# Fitting a nanobody to a β-sheet surface on a superoxide dismutase family protein

A patch of β-strands that mixes greasy and charged side chains poses a chemical problem. A binder must cover the hydrocarbon and satisfy backbone hydrogen bonds without stranding a charge away from water. Here the patch belongs to a superoxide dismutase family protein from *Polymorphobacter multimanifer*, and the binder is a nanobody. Every structure and outcome below comes from computer prediction, not from experiment.

Target sequence: MRALLPLLLVLSGCAADRATSLGKVGGEAPRLVLTTPLVATNGATIGEAVLTEVASVDRIFIRAKGLPAGRHPVTIHAVARCSGDGFADAGAELPGVLPPIEAESDGRADLFADLPAPRLRGAADARLDADGMALIVRVAGQPIGCAAFRAR

Starting nanobody: EVQLVESGGGLVQAGGFLRLSCELRGSTSSTTTAAWFRQAPGKEREFVAGMLGVIIAAEFVKGRFTISRDNAKSTVYLQMSSLKPEDTAIYFCARGKEDGWFSFGEDDLYWGRGTQVTVSS

Predicted starting complex, target first:
Amino acid sequence: MRALLPLLLVLSGCAADRATSLGKVGGEAPRLVLTTPLVATNGATIGEAVLTEVASVDRIFIRAKGLPAGRHPVTIHAVARCSGDGFADAGAELPGVLPPIEAESDGRADLFADLPAPRLRGAADARLDADGMALIVRVAGQPIGCAAFRAR
Amino acid sequence: EVQLVESGGGLVQAGGFLRLSCELRGSTSSTTTAAWFRQAPGKEREFVAGMLGVIIAAEFVKGRFTISRDNAKSTVYLQMSSLKPEDTAIYFCARGKEDGWFSFGEDDLYWGRGTQVTVSS
Repeated sequence: MRALLPLLLVLSGCAADRATSLGKVGGEAPRLVLTTPLVATNGATIGEAVLTEVASVDRIFIRAKGLPAGRHPVTIHAVARCSGDGFADAGAELPGVLPPIEAESDGRADLFADLPAPRLRGAADARLDADGMALIVRVAGQPIGCAAFRAR
Repeated sequence: EVQLVESGGGLVQAGGFLRLSCELRGSTSSTTTAAWFRQAPGKEREFVAGMLGVIIAAEFVKGRFTISRDNAKSTVYLQMSSLKPEDTAIYFCARGKEDGWFSFGEDDLYWGRGTQVTVSS
């Protein structure tokens, strides 16, 4: 471990905060940042999801723990609600292809990508309508993680 | 009531470093997020860096500033290195009024009073 041995256990969260930084995502200053927990079906927090609006594009970042190694689909849903069997209350899957979240052998997983059209805000078809939106992570077809982004 | 108290500003020579602190009081449950902005004389306030679920920094930072948190002290830090005269500004700490929502217009954030950073050549 690093020369920060006396801080190892106390600052585990700080080490995790250094693992990935959105400060390197294309250099544009944000206009809006939305953050929400990624929750498992039992309600436990297994990660964090972040949407960032910049001038040219919207971006998604997901960090998760405890996923089996490999590539896992992430889908966009119509309602900001992570309840119901298999997150059924998140509503219908919306169009828009995201790359999968990639999990390492130790279970850490990250997704960083441009969010496909439409934009988060600013149009009649904006993703953050009155019902908000949700993201669902699936492993072997099973929904295992959900992040809900409320509209304003 | 949310209150943000900045400290650590001052006068420093170019190439030097400072650590700014922002103590967060009255925080809501679960939020550990904060952002730093700066305003130079005659310029608009601009985003510097934030701990917003993940760490985000403006392009002009170019790796010179890092942001960190000490949860036991409810304090967020901006570690500034390789300071340039262009970094001279009042630095402000900010926090979203709504949990999980950081709109970078003034009406959507709680603001600290600011701390002056002056970088001399």

Residues are numbered sequentially along each chain, not by an antibody scheme. Target residues are always identified as such, and all others belong to the nanobody.

In the starting model, CDR3 runs along a target strand, with the backbones of G100, F102 and F104 hydrogen-bonded to target T35, V33 and R31, respectively. E98 and D108 form salt bridges with target R152, while CDR2 supplies hydrophobic packing. Each mutant is made from, and compared with, the baseline: the best design so far.

## 1. G53D and I55L

With these two CDR2 mutations, predicted affinity falls. G53 only grazes target T35, E48 and V50, whereas D53 packs against target T35 and hydrogen-bonds to it. L55 loses the isoleucine's contact with target D17, and the pose shifts. Placing a carboxylate near target E48 may cost more than the hydrogen bond repays.

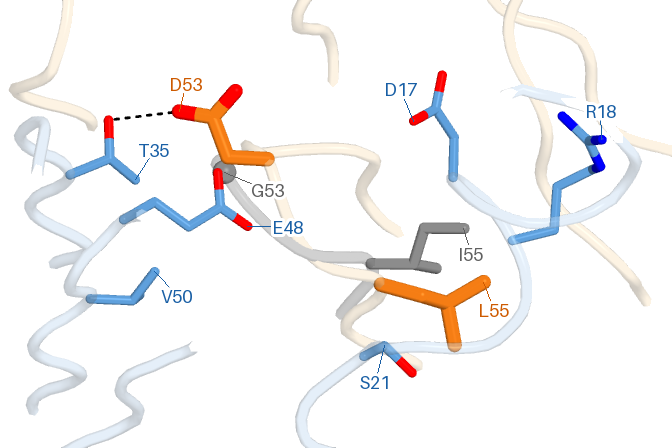
G53D and I55L near target D17, T35 and E48, with old side chains gray, new ones orange and target residues blue. The close-ups each come from a single predicted structure, whose polar contacts are dashed; some don't hold up in repeat predictions, and the text doesn't count them.

## 2. E98G and F102W

Predicted affinity is much lower for this CDR3 pair, and the model cannot place the nanobody reliably. Glycine removes the carboxylate that pairs with target R152, while tryptophan adds bulk where the backbone meets target V33. Either could be responsible.

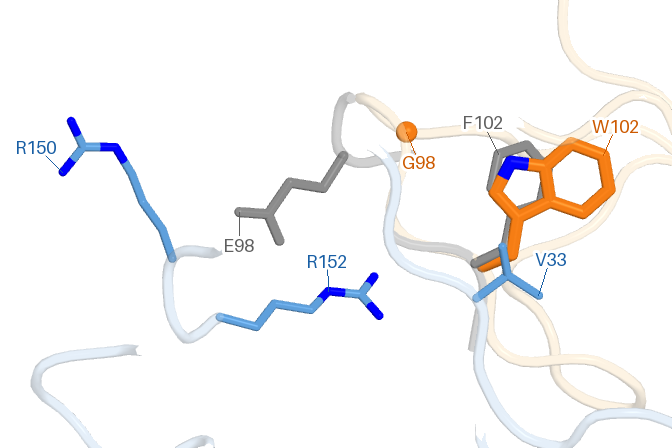
E98G and F102W with target V33, R150 and R152.

## 3. V54I and W101Y

Predicted affinity rises, making this mutant the baseline. I54 keeps the valine's packing on target V50 and F61, with an extra carbon to offer. Y101 retains the tryptophan's contacts with target L32, L34 and R152 but lets go of target L128.

As the pose shifts, I56 reaches target V25 and E59 hydrogen-bonds to target S21, while F47 leaves target P30 and D108 loses its salt bridge. The smaller ring may seat CDR3 better, but I54 could equally contribute.

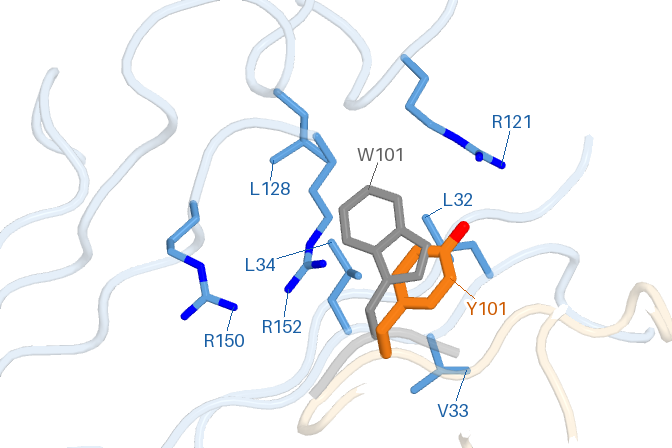
W101Y among target L32, L34, L128 and R152.

## 4. I56N and F102Y

This combination sends predicted affinity sharply down, leaving no dependable pose. I56 in CDR2 packs on target L22 and V25, hydrocarbon neighbors that offer asparagine's amide no partner. That is a plausible cause, although the new hydroxyl at 102 is not tested separately.

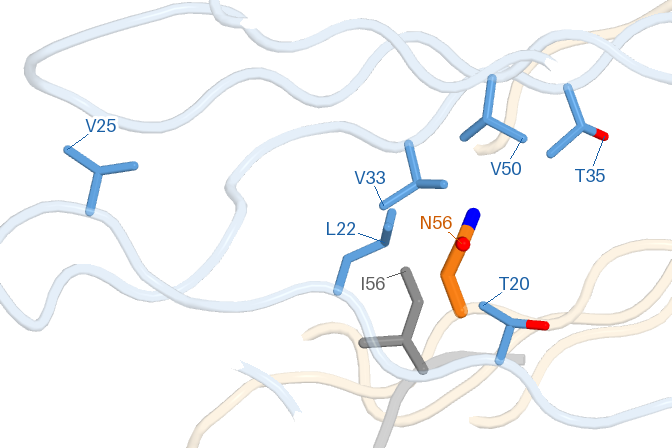
I56N near target L22, V25 and V33.

## 5. L52E and I56T

Predicted affinity falls steeply, and the binding mode becomes uncertain. L52 rests on target V33, so glutamate brings a charge to a greasy contact. Threonine keeps isoleucine's branching but offers less hydrocarbon to target L22 and V25. Both probably weaken CDR2's packing.

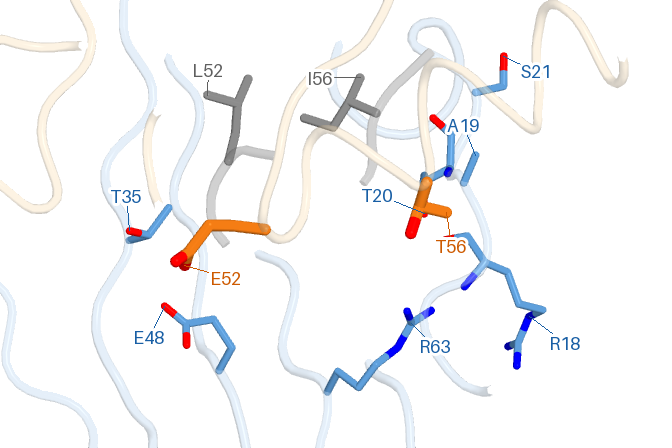
L52E and I56T laid onto the baseline pose, near target T20, T35, E48 and R63.

## 6. F102Y and F104D

The pair gives higher predicted affinity and becomes the baseline. Y102 keeps the backbone hydrogen bond to target V33 and adds packing on target P30, L32 and V33. D104 gives up the phenylalanine's contacts with target P30 and V33, yet still packs on target R31 and bonds to its backbone.

The pose shifts, bringing framework residue F47 onto target A29 and P30. Links from I55, E59 and E98 to target T20, S21 and R150, respectively, disappear. Shrinking 104 may make room for the ring at 102. F102Y also appears in mutant 4, so its accompanying mutation evidently matters.

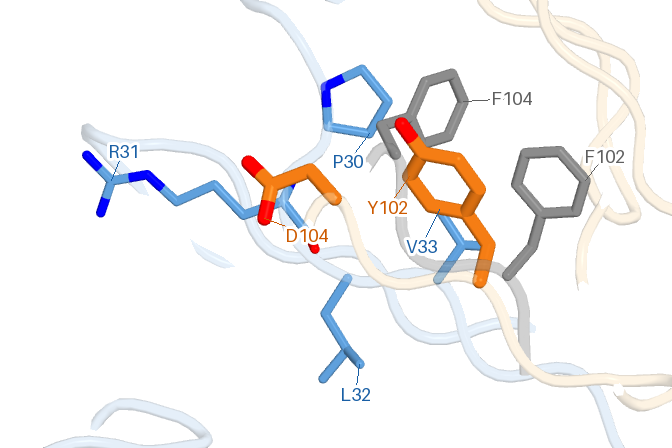
F102Y and F104D along target P30, R31, L32 and V33.

## 7. I55A and Y102A

Predicted affinity drops a long way with these alanines. A55 loses the packing on target A19, and A102 merely brushes the target, losing both the ring contacts and the backbone bond.

CDR3 rearranges: D99 takes over G100's bond to target T35 and E98's salt bridge to target R152, while Y101 leaves target L32. The ring at 102 may help hold the strands in register.

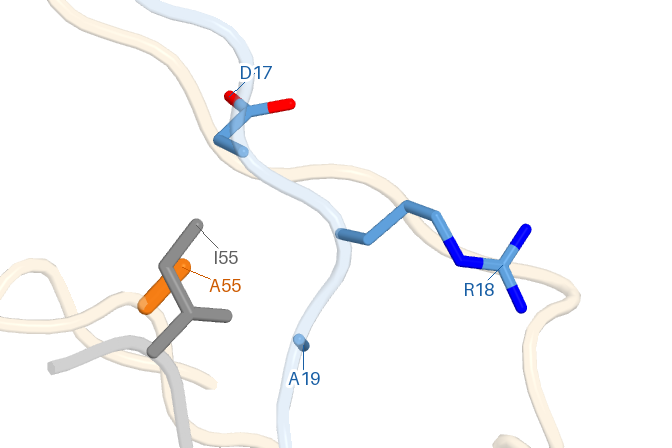
I55A near target D17, R18 and A19, with the old binder laid onto the new pose.

## 8. Y101L and Y102F

Replacing both tyrosines leaves predicted affinity far lower. L101 still touches target L34 and R152 but misses target L32. F102 keeps the backbone bond to target V33 without the tyrosine's packing. Neither now covers target L32, suggesting that hydrophobicity alone cannot replace the right shape.

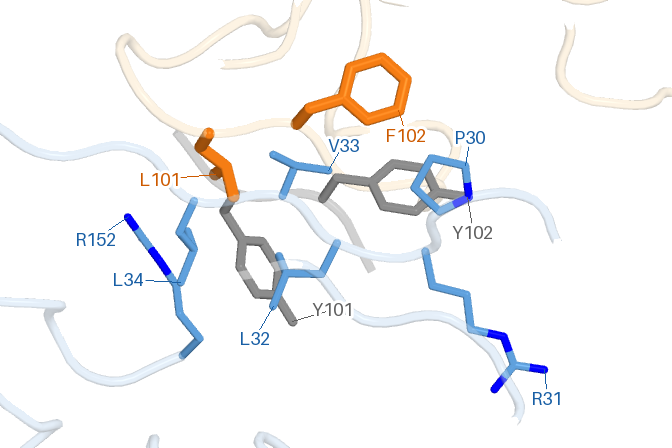
Y101L and Y102F beside target P30, L32, V33, L34 and R152.

## 9. E98D and Y101R

Here predicted affinity is lower. Aspartate is a carbon shorter than glutamate, and the salt bridge to target R152 disappears. In a shifted pose, R101 packs on target L34 and hydrogen-bonds to the backbone of target A151, but loses target L32 and R152. It also lies near target R121, where like charges probably repel.

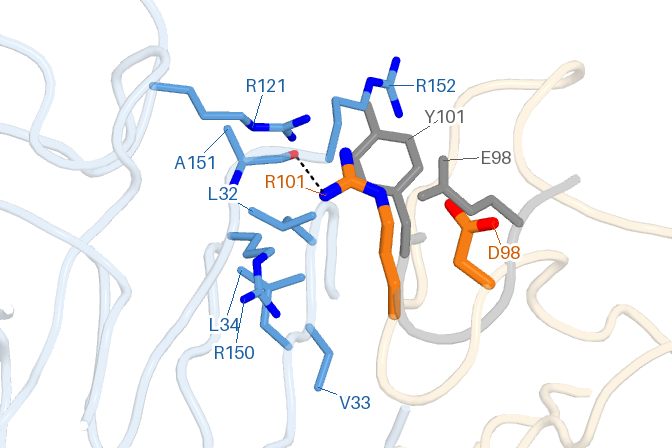
E98D and Y101R near target L34, R121, A151 and R152.

## 10. G100R and Y102W

Predicted affinity falls with these larger residues. R100 preserves the backbone bond to target T35, packs on target T35 and P37, and forms a salt bridge with target E48. W102 stays bonded to and packed on target V33 but loses target P30 and L32. The pose shifts, and I54 comes off target V50. The new contacts apparently fail to offset the lost packing.

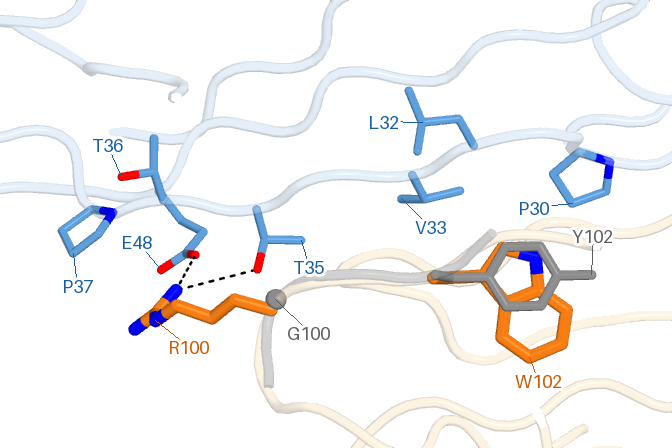
G100R and Y102W with target P30, V33, T35, P37 and E48.

## 11. L52E and Y102R

A large fall in predicted affinity follows, with no trustworthy placement of the nanobody. Both L52 and Y102 cover target V33 in the baseline. Charged replacements would be costly to strip of water against that nonpolar surface.

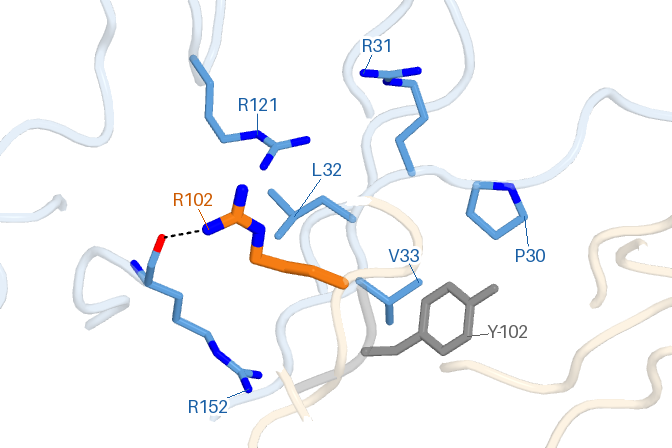
Y102R near target P30, L32, V33 and R121.

## 12. G53Q and S103I

For this mutant, predicted affinity is much lower and the pose is unresolved. G53 lies lightly against target T35, E48 and V50, and S103 against target R31 and L32. Larger side chains might crowd these spots, but such faint contacts do not establish a cause.

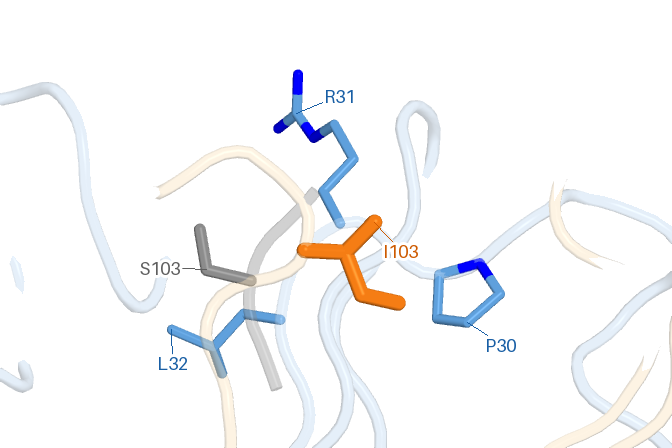
S103I beside target P30, R31 and L32.

## 13. T33A and I56F

These mutations raise predicted affinity and are carried forward. Position 33 in the nanobody's CDR1 has no consistent target contact before or after. I56 by now packs on target P30, and F56 extends that coverage to target V33 and T52. L52 also gains packing on target T35. The broad ring plausibly fills out this largely nonpolar patch, though an indirect effect of A33 remains possible.

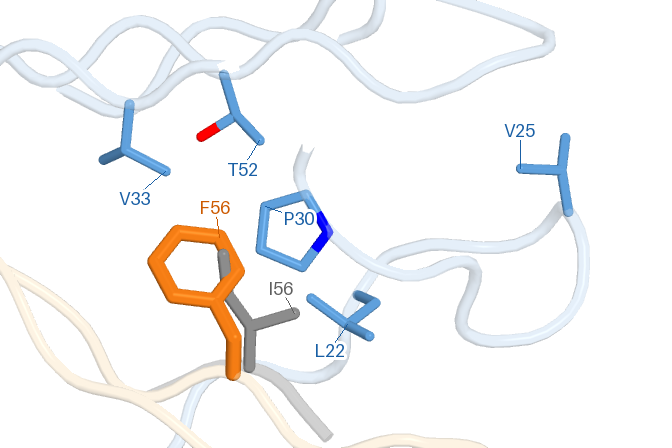
I56F with target P30, V33 and T52.

## 14. F56I and Y101W

Restoring these starting residues makes predicted affinity fall sharply. I56 only skims target V25 and G26. In the shifted pose, W101 bonds to and packs on target V33, while Y102 moves to target L34, R121 and R152, suggesting that CDR3 has slipped along the strand.

L52 leaves target T35, G53 loses a backbone hydrogen bond to target R63, and E98 loses its salt bridge. A residue that fits an earlier design need not fit a later one.

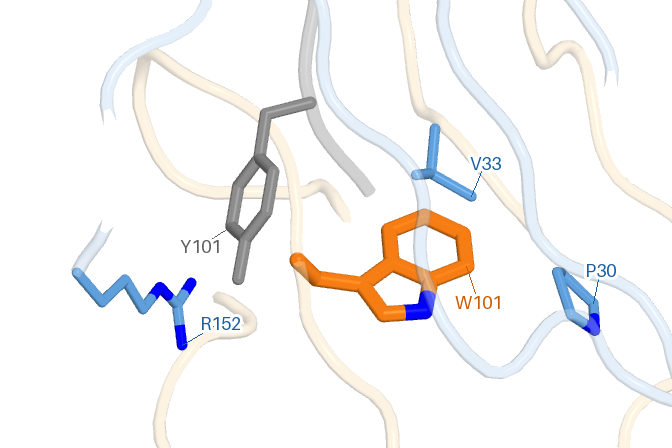
Y101W near target P30, V33 and R152, with the old binder laid onto the new pose.

## 15. A57M and S103Q

Predicted affinity is essentially unchanged, so the baseline stays. A57 hardly meets target G27, whereas M57 makes backbone hydrogen bonds with target V25 and G27. Q103 trades serine's faint contacts for a hydrogen bond to target R121. These bonds may simply replace ones to water.

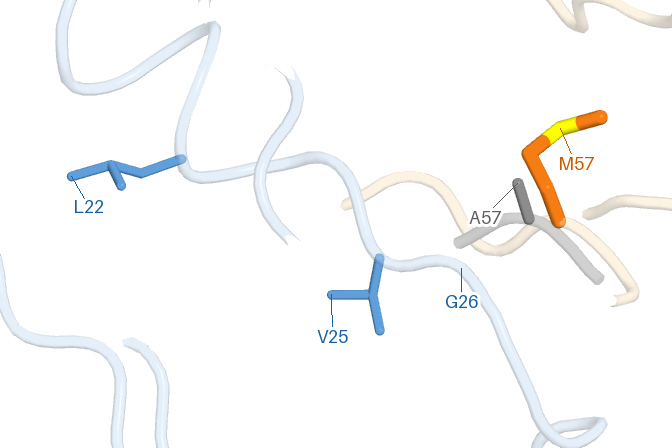
A57M beside target L22, V25 and G26.

## 16. I55T and Y101K

This pair lowers predicted affinity. I55 has no lasting contact in the baseline, and T55 only brushes target R18, A19 and T20. K101 still packs on target L32 and L34 but loses target R152. An aromatic ring can lie against arginine, whereas lysine's charge probably disfavors that approach.

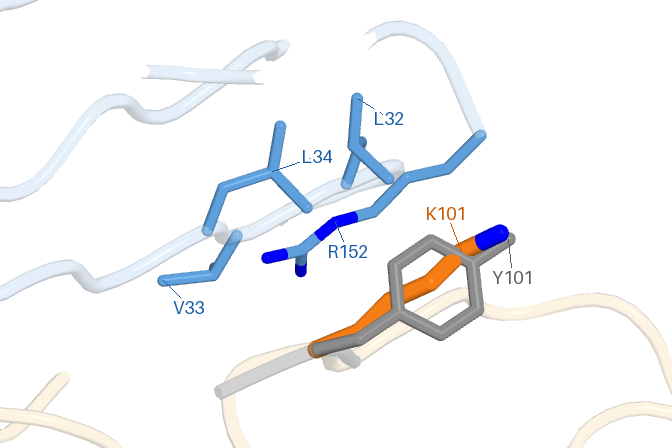
Y101K with target L32, L34 and R152.

## 17. I54L and Y101F

Predicted affinity is far lower after these conservative substitutions, and no convincing pose emerges. Leucine moves the branch point of the side chain that packs on target V50 and F61. Phenylalanine removes the hydroxyl from the ring that lies against target L32, L34 and R152. The baseline contacts do not explain so large an effect.

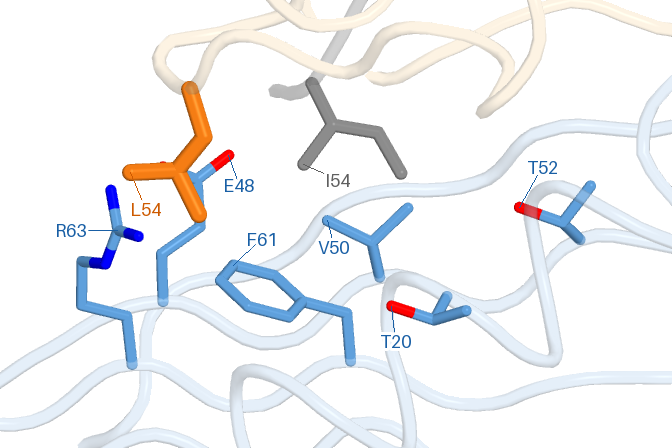
I54L near target V50, T52 and F61.

## 18. G53W and Y102H

Predicted affinity falls heavily, and the docking is again uncertain. G53 sits close enough for its backbone to hydrogen-bond to target R63, so tryptophan may not fit. Histidine offers a smaller, more polar ring to the stretch from target P30 to V33 that Y102 covers.

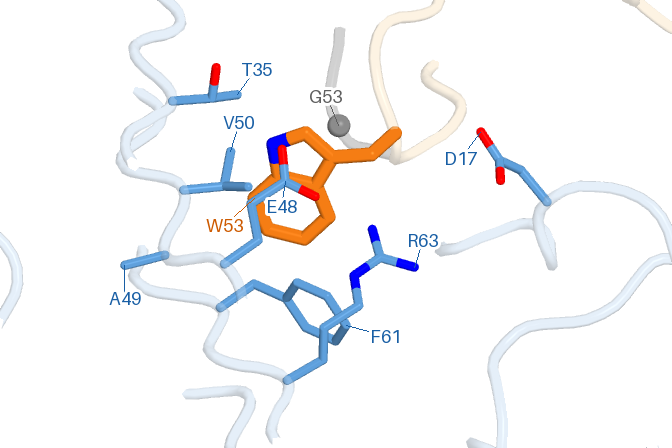
G53W laid onto the baseline pose, near target T35, E48, V50 and R63.

## The final design

Mutant 13 is the best overall, carrying T33A, V54I, I56F, W101Y, F102Y and F104D. Its predicted affinity is far higher than that of the starting nanobody, and its interface is modelled with confidence.

Final sequence: EVQLVESGGGLVQAGGFLRLSCELRGSTSSTTAAAWFRQAPGKEREFVAGMLGIIFAAEFVKGRFTISRDNAKSTVYLQMSSLKPEDTAIYFCARGKEDGYYSDGEDDLYWGRGTQVTVSS

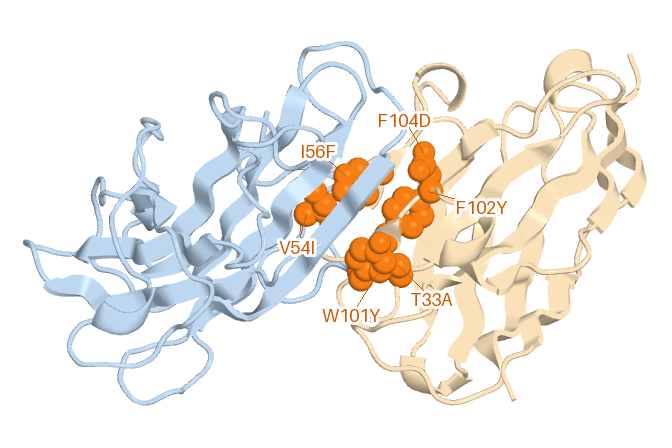
The final complex, with the target pale blue, the nanobody pale orange and side chains that differ from the start as orange spheres.

## What this target wants from a binder

The predictions favor a CDR3 that pairs its backbone with the target strand, joining G100, Y102 and D104 to target T35, V33 and R31. Tyrosine is preferred at 101, against target L32, L34 and R152, and at 102, across target P30 to V33. A compact aspartate at 104 accompanies that arrangement, and glutamate at 98 has the reach to pair with target R152.

Alongside this, they favor nonpolar packing: F47 on target A29 and P30, L52 on target V33 and T35, I54 on target V50 and F61, and F56 on target P30, V33 and T52. Position 53 fares best as glycine.

The models discourage charge at 52, small polar residues at 56, positive charge at 101, and replacing either tyrosine, even with another aromatic. Extra hydrogen bonds or salt bridges do not by themselves raise predicted affinity. Because every mutation is tested in a pair, these preferences are inferences about combinations, with no single residue's contribution isolated.